Editing an antibody Fv against probable cold shock protein A

The surface this antibody covers on probable cold shock protein A combines aromatic side chains on β-strands with neighboring loops that carry glutamates, a lysine and an arginine. All structures and binding changes described here are computed, and none has been confirmed by measurement.

Target sequence: MPQGTVKWFNEEKGFGFITPDDGGKDLFVHFSAITGSTGFRTLQENQRVQFEVQASDRGPQAASVSVI

Starting design: VH: QVQLVQSGAEVKKPGASVKVSCKASGYTFTYYVINWMRQAPGQGLEWMGWIFVEWGLTKYADKFQGRVTFTLDTSISTAYMELSRLRSDDTAVYYCARENVNGTTGREYWGQGTLVTVSS VL: DVVMTQSPLSLPVTLGQPASISCRSSQSYLNNGGITRIHWYLQKPGQSPQLLIYKTSNRASGVPDRFSGSGSGTDFTLKISRVEAEDVGVYYCMQSSPDLSTFGQGTKLEIK

The predicted pose of the binder on its target:
């Protein structure tokens, strides 16, 4: 699975961006795409994550995001 | 200097719609979220929702879902809030406020407010 | 649903004395004790609200250091160490989450 680093995540709005390891464009991540967590679906700046990439009208976004 | 300038006061009848504009200047419009709030006469603040300008991503408070729409004209750095099927209890001052998309600060800059009066 | 309850709702204060406003959430914030979700606003008479404190304890630009915020979990506090005439207005606490932002009822601060 692709891996990357959380660029930033706004927990108050429930979205952020991931910088992929492969040097591709930053990926939009919505809190509903975060998996494997109990309680709050959130991310922190600089967390390492794995994910799937989904196409969207505004560009690629992350799906099935989990902290590694 | 960051400024948010809202459209002028409006008087509407029940059942009509109103569209309030919020023109931004002094910053890069697409990097931010615009929040919408209202305040009925003599009452507290009420959150209506937000729009993330760059993605057009919206969140509406449940109370307003189905009656409120946030739109943008990025060519003139302007956000719009449209509220339909107006009732007398929608009489309020409506505010827009800018917020940093990455959540580093709160709603630092507010528009001057737009009074919408709904009366028969 | 999250309810933010402020107390007191009316706060007459003698000029130069301290003031304290409490804000209680109906839900506990387990992520960092909710510190990143709680903000305070001041609405002076006839004006738009202005951000005072963000993320529980950070003063917004231009806010005097006599204002401070603290708290975690369900209980949050705004303090004014010495009230000045310009501090008159209505103070609102606010929580923000992906689903909902909720303001408290407001606390009207007046000089008695």
């Amino acid at each position: 699975m692709p891996q990357g680093t959380v660029k930033w995540f706004n927990e108050e709005k429930g979205f952020g961006f991931i910088t992929p390891d492969d040097g591709g464009k930053d990926l939009f991540v919505h809190f509903s795409a975060i998996t494997g967590s109990t309680g709050f679906r959130t991310l922190q700046e600089n967390q390492r994550v794995q994910f799937e990439v989904q196409a969207s009208d505004r560009g690629p976004q992350a799906a099935s995001v989990s902290v590694i | 200097q960051v400024q948010l300038v809202q459209s002028g006061a409006e008087v509407k009848k029940p059942g009509a719609s109103v569209k309030v504009s919020c023109k931004a200047s002094g910053y890069t419009f697409t990097y931010y979220v615009i929040n919408w709030m209202r305040q009925a006469p003599g009452q507290g603040l009420e959150w209506m929702g937000w729009i993330f300008v760059e993605w057009g991503l919206t969140k509406y408070a449940d109370k307003f879902q189905g009656r409120v729409t946030f739109t943008l004209d990025t060519s003139i750095s302007t956000a719009y809030m449209e509220l339909s099927r107006l009732r007398s209890d929608d009489t309020a001052v409506y505010y827009c406020a800018r917020e940093n998309v990455n959540g580093t600060t709160g709603r630092e800059y507010w528009g001057q407010g737009t009074l919408v009066t709904v009366s028969s | 649903d999250v309810v933010m309850t402020q107390s007191p709702l009316s706060l007459p204060v003698t000029l130069g004395q301290p003031a304290s406003i409490s804000c209680r959430s109906s839900q506990s914030y387990l992520n960092n004790g909710g510190i990143t979700r709680i903000h305070w606003y001041l609405q002076k008479p006839g004006q738009s609200p202005q951000l005072l404190i963000y993320k529980t304890s950070n003063r917004a630009s231009g806010v005097p250091d006599r204002f401070s915020g603290s708290g975690s979990g369900t209980d949050f506090t705004l303090k004014i160490s010495r009230v000045e005439a310009e501090d008159v207005g209505v103070y609102y606490c606010m929580q923000s989450s992906p689903d909902l932002s909720t303001f408290g009822q407001g606390t009207k601060l007046e000089i008695k």

HC and LC mark the antibody's heavy and light chains, and numbering runs sequentially along each chain. The starting design is the current lead until another outranks it.

Design 1 makes the edit HC p.Trp55Asp, which seems highly unfavorable to predicted binding. HC Trp55, in CDR-H2, lies against target Phe17, Phe28 and Arg58 and forms a backbone hydrogen bond with that arginine. The variant cannot be placed reliably on the target, plausibly because a small, charged side chain is a poor cover for aromatic rings.

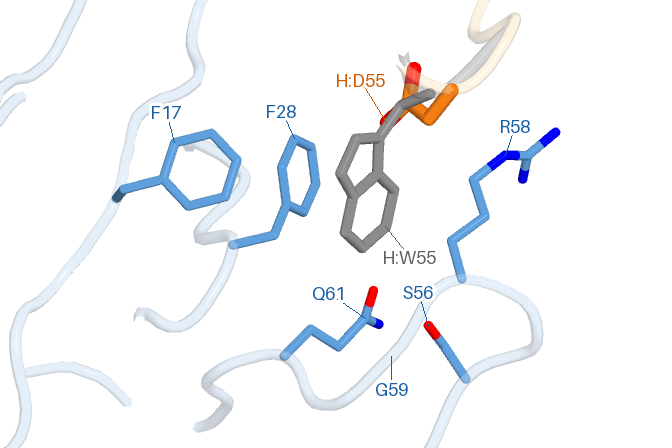
HC p.Trp55Asp laid onto the earlier pose, with the old side chain gray, the new one orange, and target residues including Phe17, Phe28 and Arg58 blue. Throughout, dashed lines are the polar contacts of just the one model drawn; some don't hold up in repeat predictions, and the text doesn't count them.

Design 2 combines HC p.Trp55Arg, HC p.Asn102Lys and LC p.Ser96Arg, and scoring places it above the current lead. HC Arg55 loses target Phe17 but keeps the contacts with Phe28 and Arg58, while HC Lys102 still rests on target Trp8. LC Arg96 gives up a hydrogen bond to target Glu12 and sits near the like charge of target Lys13, but HC Thr104 gains hydrogen bonds to that glutamate. No single edit can take the credit, and all three carry forward.

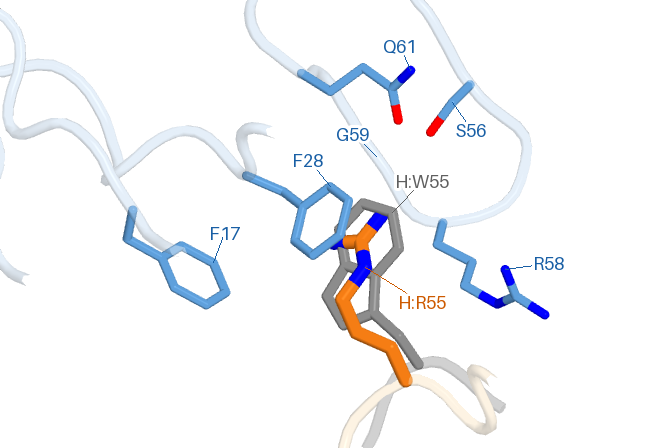
HC p.Trp55Arg beside target Phe17, Phe28 and Arg58.

If I had to sum up the prediction for design 3, HC p.Arg55Glu, it would be far worse. No dependable pose emerges. Arginine's long chain and flat end can lie against target Phe28 and Arg58, a job that glutamate probably does badly despite the nearby positive charge.

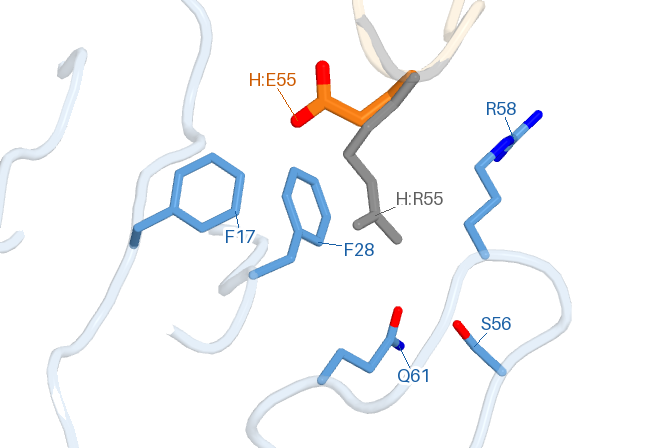
HC p.Arg55Glu laid onto the earlier pose, near target Phe17, Phe28 and Arg58.

Design 4 puts HC p.Asn35Glu into CDR-H1, where it seems favorable to modelled binding. Both side chains only graze target Lys13, though an acid may attract it from a distance. A close approach between like charges, HC Glu99 and target Glu12, also disappears. This becomes the current lead.

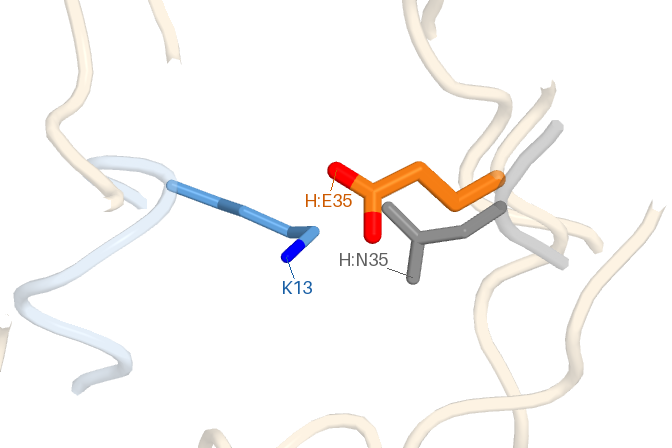
HC p.Asn35Glu beside target Lys13.

Scoring of design 5, HC p.Arg55Asp, places it far below the current lead. The arginine rests on target Phe28 and Arg58, whereas the aspartate variant has no trustworthy pose. As in designs 1 and 3, an acid appears ill suited to this aromatic patch.

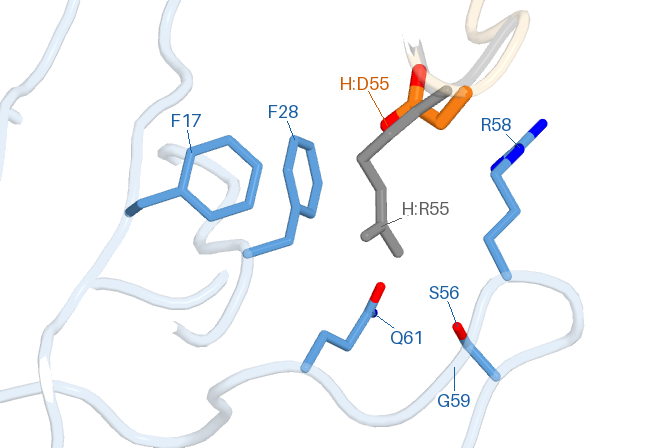
HC p.Arg55Asp laid onto the earlier pose, near target Phe17, Phe28 and Arg58.

Design 6 edits CDR-H3 with HC p.Glu99Arg, HC p.Val101Trp and HC p.Gly103Thr, and in brief the prediction is much worse. In the current lead, HC Glu99 forms a salt bridge with target Lys13, HC Val101 meets target Trp8 and Asn10, and HC Gly103 brushes the surface. Charge reversal and crowding are both plausible causes, but the variant gives no reliable pose to inspect.

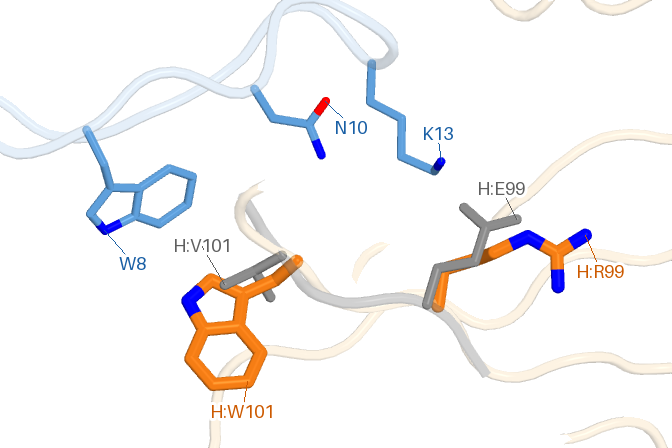
HC p.Val101Trp and HC p.Glu99Arg with target Trp8, Asn10 and Lys13.

Design 7, HC p.Thr104Arg, seems unfavorable to predicted binding. The threonine hydrogen-bonds to target Glu12, while the arginine finds no lasting partner. HC Glu35 gains a salt bridge to target Lys13, but HC Glu99 again approaches target Glu12. An opposite charge apparently helps little unless it settles near its partner.

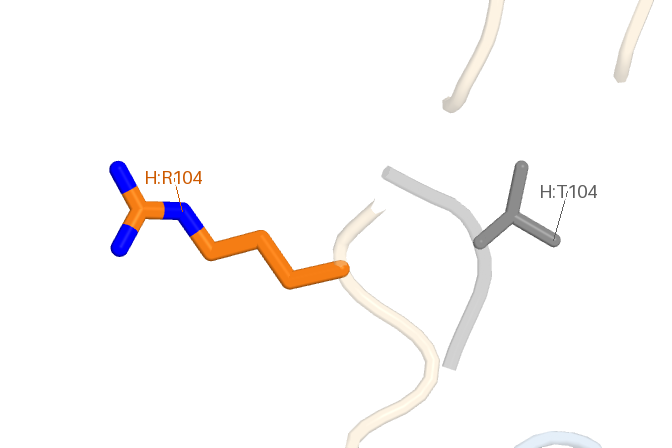
HC p.Thr104Arg, with the old binder laid onto the new pose and no target residue close enough to draw.

Scoring of design 8, HC p.Phe52Tyr, places it level with the current lead. The CDR-H2 phenylalanine touches target Phe15, Phe17 and Phe28, while tyrosine keeps only Phe15. The contacts do not explain why this costs so little. The phenylalanine stays.

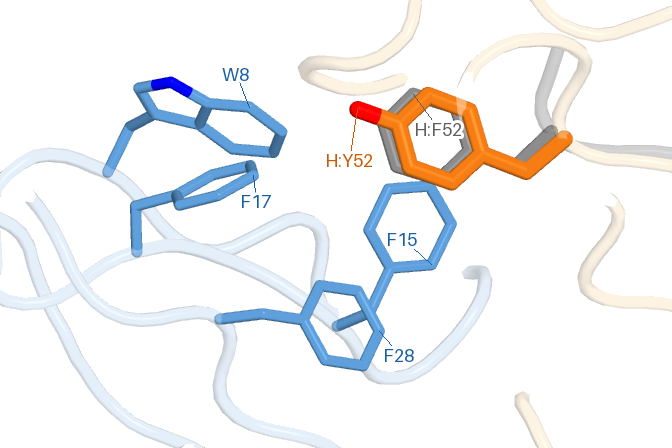
HC p.Phe52Tyr among target Trp8, Phe15, Phe17 and Phe28.

Design 9 joins HC p.Lys102Glu, LC p.Thr36Ser and LC p.Arg96Ser, and in a word the prediction is neutral. HC Glu102 adds a hydrogen bond to target Trp8, LC Ser96 regains one to target Glu12, and HC Glu35 pairs with target Lys13. Meanwhile, LC Ser36 lets go of target Glu11, and HC Thr104 of target Glu12. Gains and losses may cancel, and the edits are not kept.

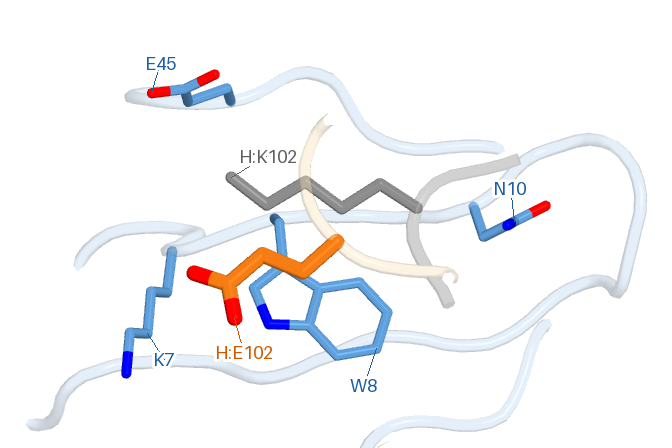
HC p.Lys102Glu near target Lys7, Trp8, Asn10 and Glu45.

In design 10, LC p.Tyr29Trp, LC p.Thr36Asn and LC p.Pro98Ser together seem unfavorable to computed binding. LC Pro98, in CDR-L3, nestles against target Glu12, Lys13, Gly14 and Phe31. Serine keeps only the Phe31 packing, though it adds a backbone hydrogen bond with target Glu12. LC Asn36 loses the bond to target Glu11, and LC position 29 has no stable contact either way. Either loss could contribute.

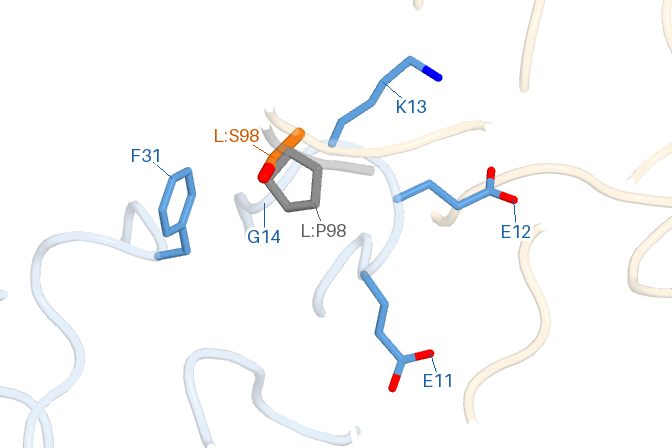
LC p.Pro98Ser beside target Glu12, Lys13, Gly14 and Phe31.

Design 11 combines HC p.Glu54Phe, HC p.Arg55Trp and LC p.Arg96Ser, and scoring places it above the current lead. HC Phe54 lies on target Phe17, which the glutamate scarcely reaches, and HC Trp55 spans target Phe17, Phe28, Arg58 and Gly59. LC Ser96 removes a positive charge near target Lys13, which now forms a salt bridge with HC Glu35. Broader aromatic packing and better charge matching probably outweigh the lost bonds between HC Thr104 and target Glu12. All three edits carry forward.

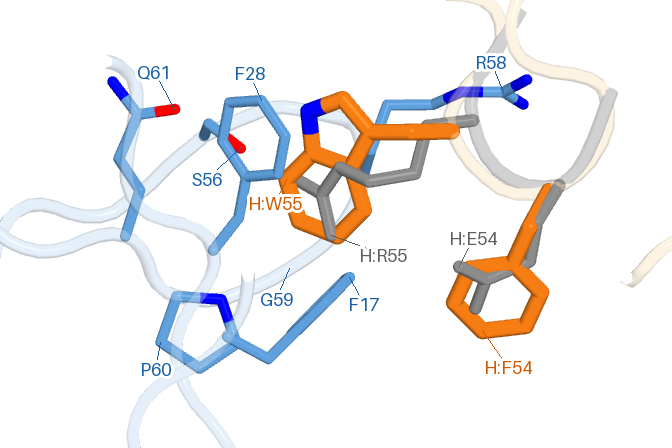
HC p.Arg55Trp and HC p.Glu54Phe with target Phe17, Phe28, Arg58 and Gly59.

Design 12 brings HC p.Lys102Glu, LC p.Asn31Asp and LC p.Thr36Ser, and I would sum up its prediction as far worse. HC Glu102 still touches target Trp8, and LC Ser36 loses only a marginal contact. LC Asp31 trades a light touch on target Phe40 for a place near the like-charged Glu11, and LC Pro98 loses target Phe31. The other two edits also appear in the neutral design 9, so repulsion at LC Asp31 is the likeliest cause, though it is not tested alone.

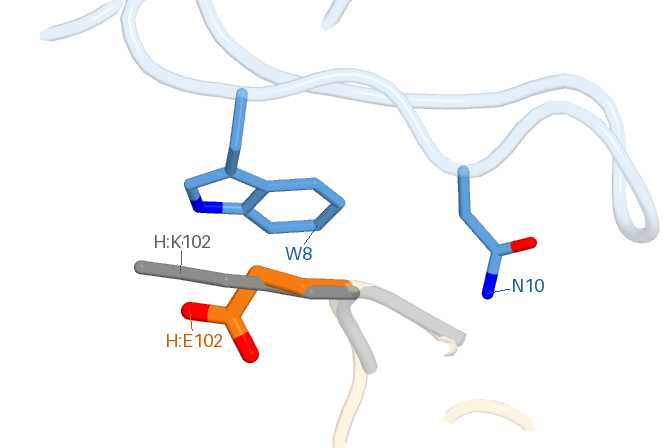
HC p.Lys102Glu beside target Trp8 and Asn10.

In design 13, LC p.Asn31Leu, LC p.Ile35Asn and LC p.Ser97Gly seem inconsequential for predicted binding. LC Leu31 gains contact with target Glu11, LC position 35 stays off the target, and LC position 97 still skims target Glu12. Perhaps offsetting the gain, HC Arg107 loses a salt bridge to that glutamate and LC Pro98 leaves target Gly14. The current lead stands.

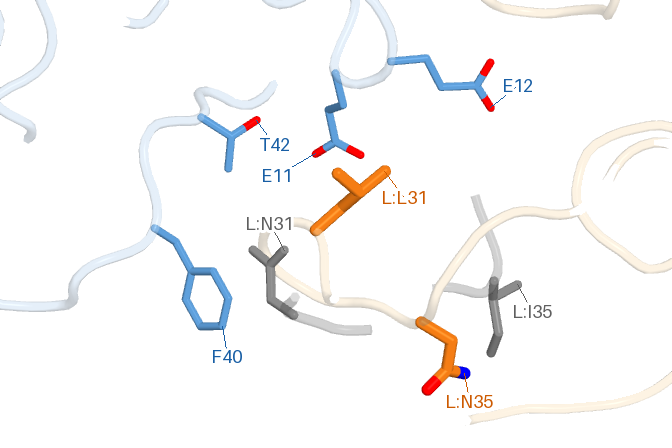
LC p.Asn31Leu and LC p.Ile35Asn with target Glu11, Glu12, Phe40 and Thr42.

Scoring of design 14, with HC p.Phe54Arg, LC p.Arg37Asn and LC p.Pro98Glu, places it far below the current lead. HC Arg54 leaves target Phe17, and HC Phe52 loses target Phe28. LC Glu98 gives up packing on target Glu12 through Gly14 for new contacts, including a salt bridge with target Arg41, while LC Asn37 settles on target Glu12. The new contacts apparently cannot replace the lost packing.

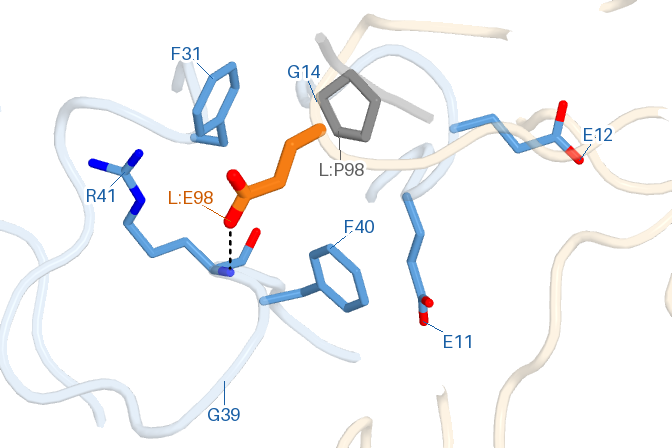
LC p.Pro98Glu near target Glu11, Glu12, Phe31, Phe40 and Arg41.

Design 15 introduces HC p.Phe54Leu, HC p.Val101Leu and HC p.Gly103Leu, and the prediction, in a word, is worse. HC Leu54 still meets target Phe17, and HC Leu101 extends its packing from target Trp8 to Asn10, Lys13 and Phe15. HC Leu103 finds no steady partner, while HC Phe52 loses packing on target Phe28 and HC Glu35 on target Lys13. The missing ring or the added CDR-H3 bulk may disturb the fit.

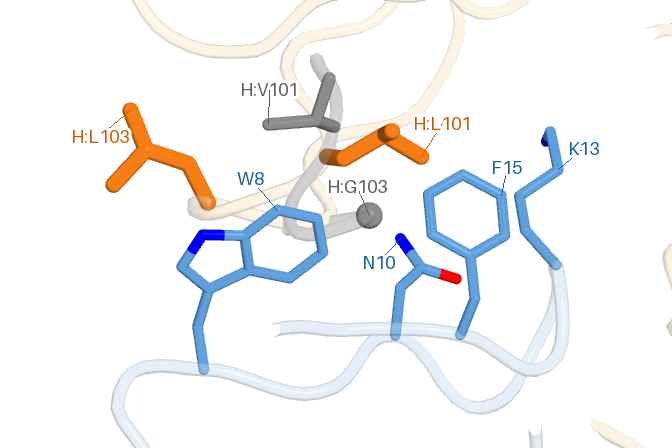
HC p.Val101Leu and HC p.Gly103Leu with target Trp8, Asn10, Lys13 and Phe15.

Design 16, HC p.Gly56Asp, seems unfavorable to modelled binding. Glycine hardly reaches target Arg58, whereas aspartate packs against it and forms a salt bridge, so the contacts do not explain the result. CDR-H2 may need glycine's backbone freedom, or stripping water from the acid may cost more than the bridge returns.

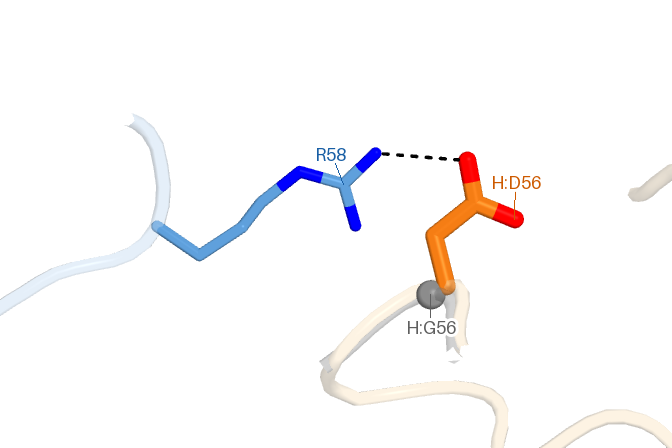
HC p.Gly56Asp beside target Arg58.

Scoring of design 17, HC p.Trp55Pro, places it far below the current lead. Proline keeps target Phe28 and Arg58, including the backbone hydrogen bond, but loses Phe17 and Gly59. Arginine is tolerated with the same contacts in design 2, so proline's small size or rigid backbone probably matters too.

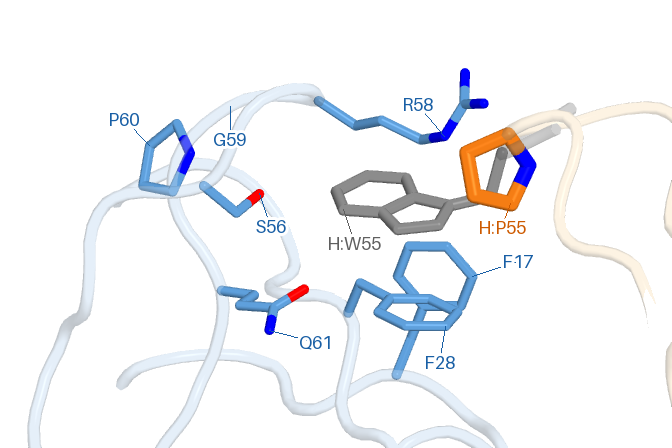
HC p.Trp55Pro with target Phe17, Phe28, Arg58 and Gly59.

If I had to give the prediction for design 18, HC p.Tyr31Asp, in a word, it would be better. Neither side chain at this CDR-H1 position holds a contact with the target. LC Arg37 newly rests on target Glu12, but the contacts offer no direct explanation. The edit is kept.

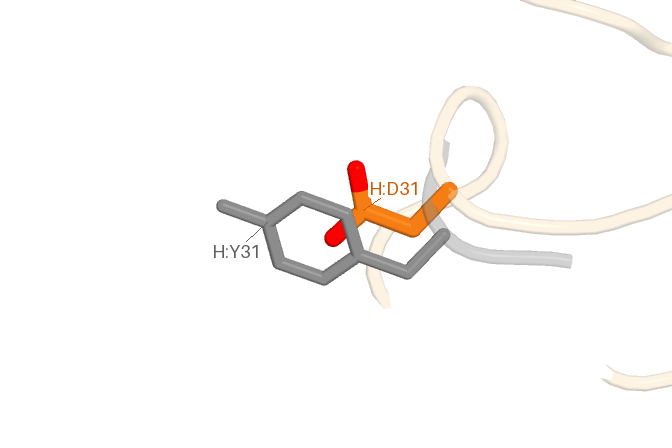
HC p.Tyr31Asp, with no target residue close enough to draw.

Design 18 is the best overall, with a confidently modelled interface and predicted binding far better than that of the start. Its net edits are HC p.Tyr31Asp, HC p.Asn35Glu, HC p.Glu54Phe and HC p.Asn102Lys.

Final design: VH: QVQLVQSGAEVKKPGASVKVSCKASGYTFTDYVIEWMRQAPGQGLEWMGWIFVFWGLTKYADKFQGRVTFTLDTSISTAYMELSRLRSDDTAVYYCARENVKGTTGREYWGQGTLVTVSS VL: DVVMTQSPLSLPVTLGQPASISCRSSQSYLNNGGITRIHWYLQKPGQSPQLLIYKTSNRASGVPDRFSGSGSGTDFTLKISRVEAEDVGVYYCMQSSPDLSTFGQGTKLEIK

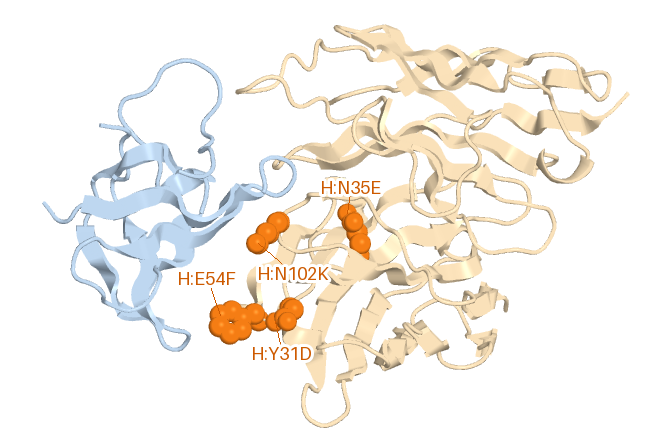
The whole final complex, with the target pale blue, the binder pale orange and side chains that differ from the start as orange spheres.

The predictions favor a binder that covers target Phe15, Phe17 and Phe28 with CDR-H2 rings: phenylalanine or tyrosine at HC 52, phenylalanine at HC 54 and tryptophan at HC 55, followed by glycine. They favor HC Glu35 and HC Glu99 around target Lys13, HC Val101 and HC Lys102 on target Trp8, and aspartate at HC 31 for reasons that remain unclear. LC Pro98 fits the loop around target Glu12, with LC Ser96 and LC His39 alongside. The predictions argue against acids or proline at HC 55 and aspartate at HC 56, and, less certainly because those edits come in groups, against an acid at LC 31, a positive charge at HC 99, extra bulk at HC 101 and 103, and replacing LC Pro98.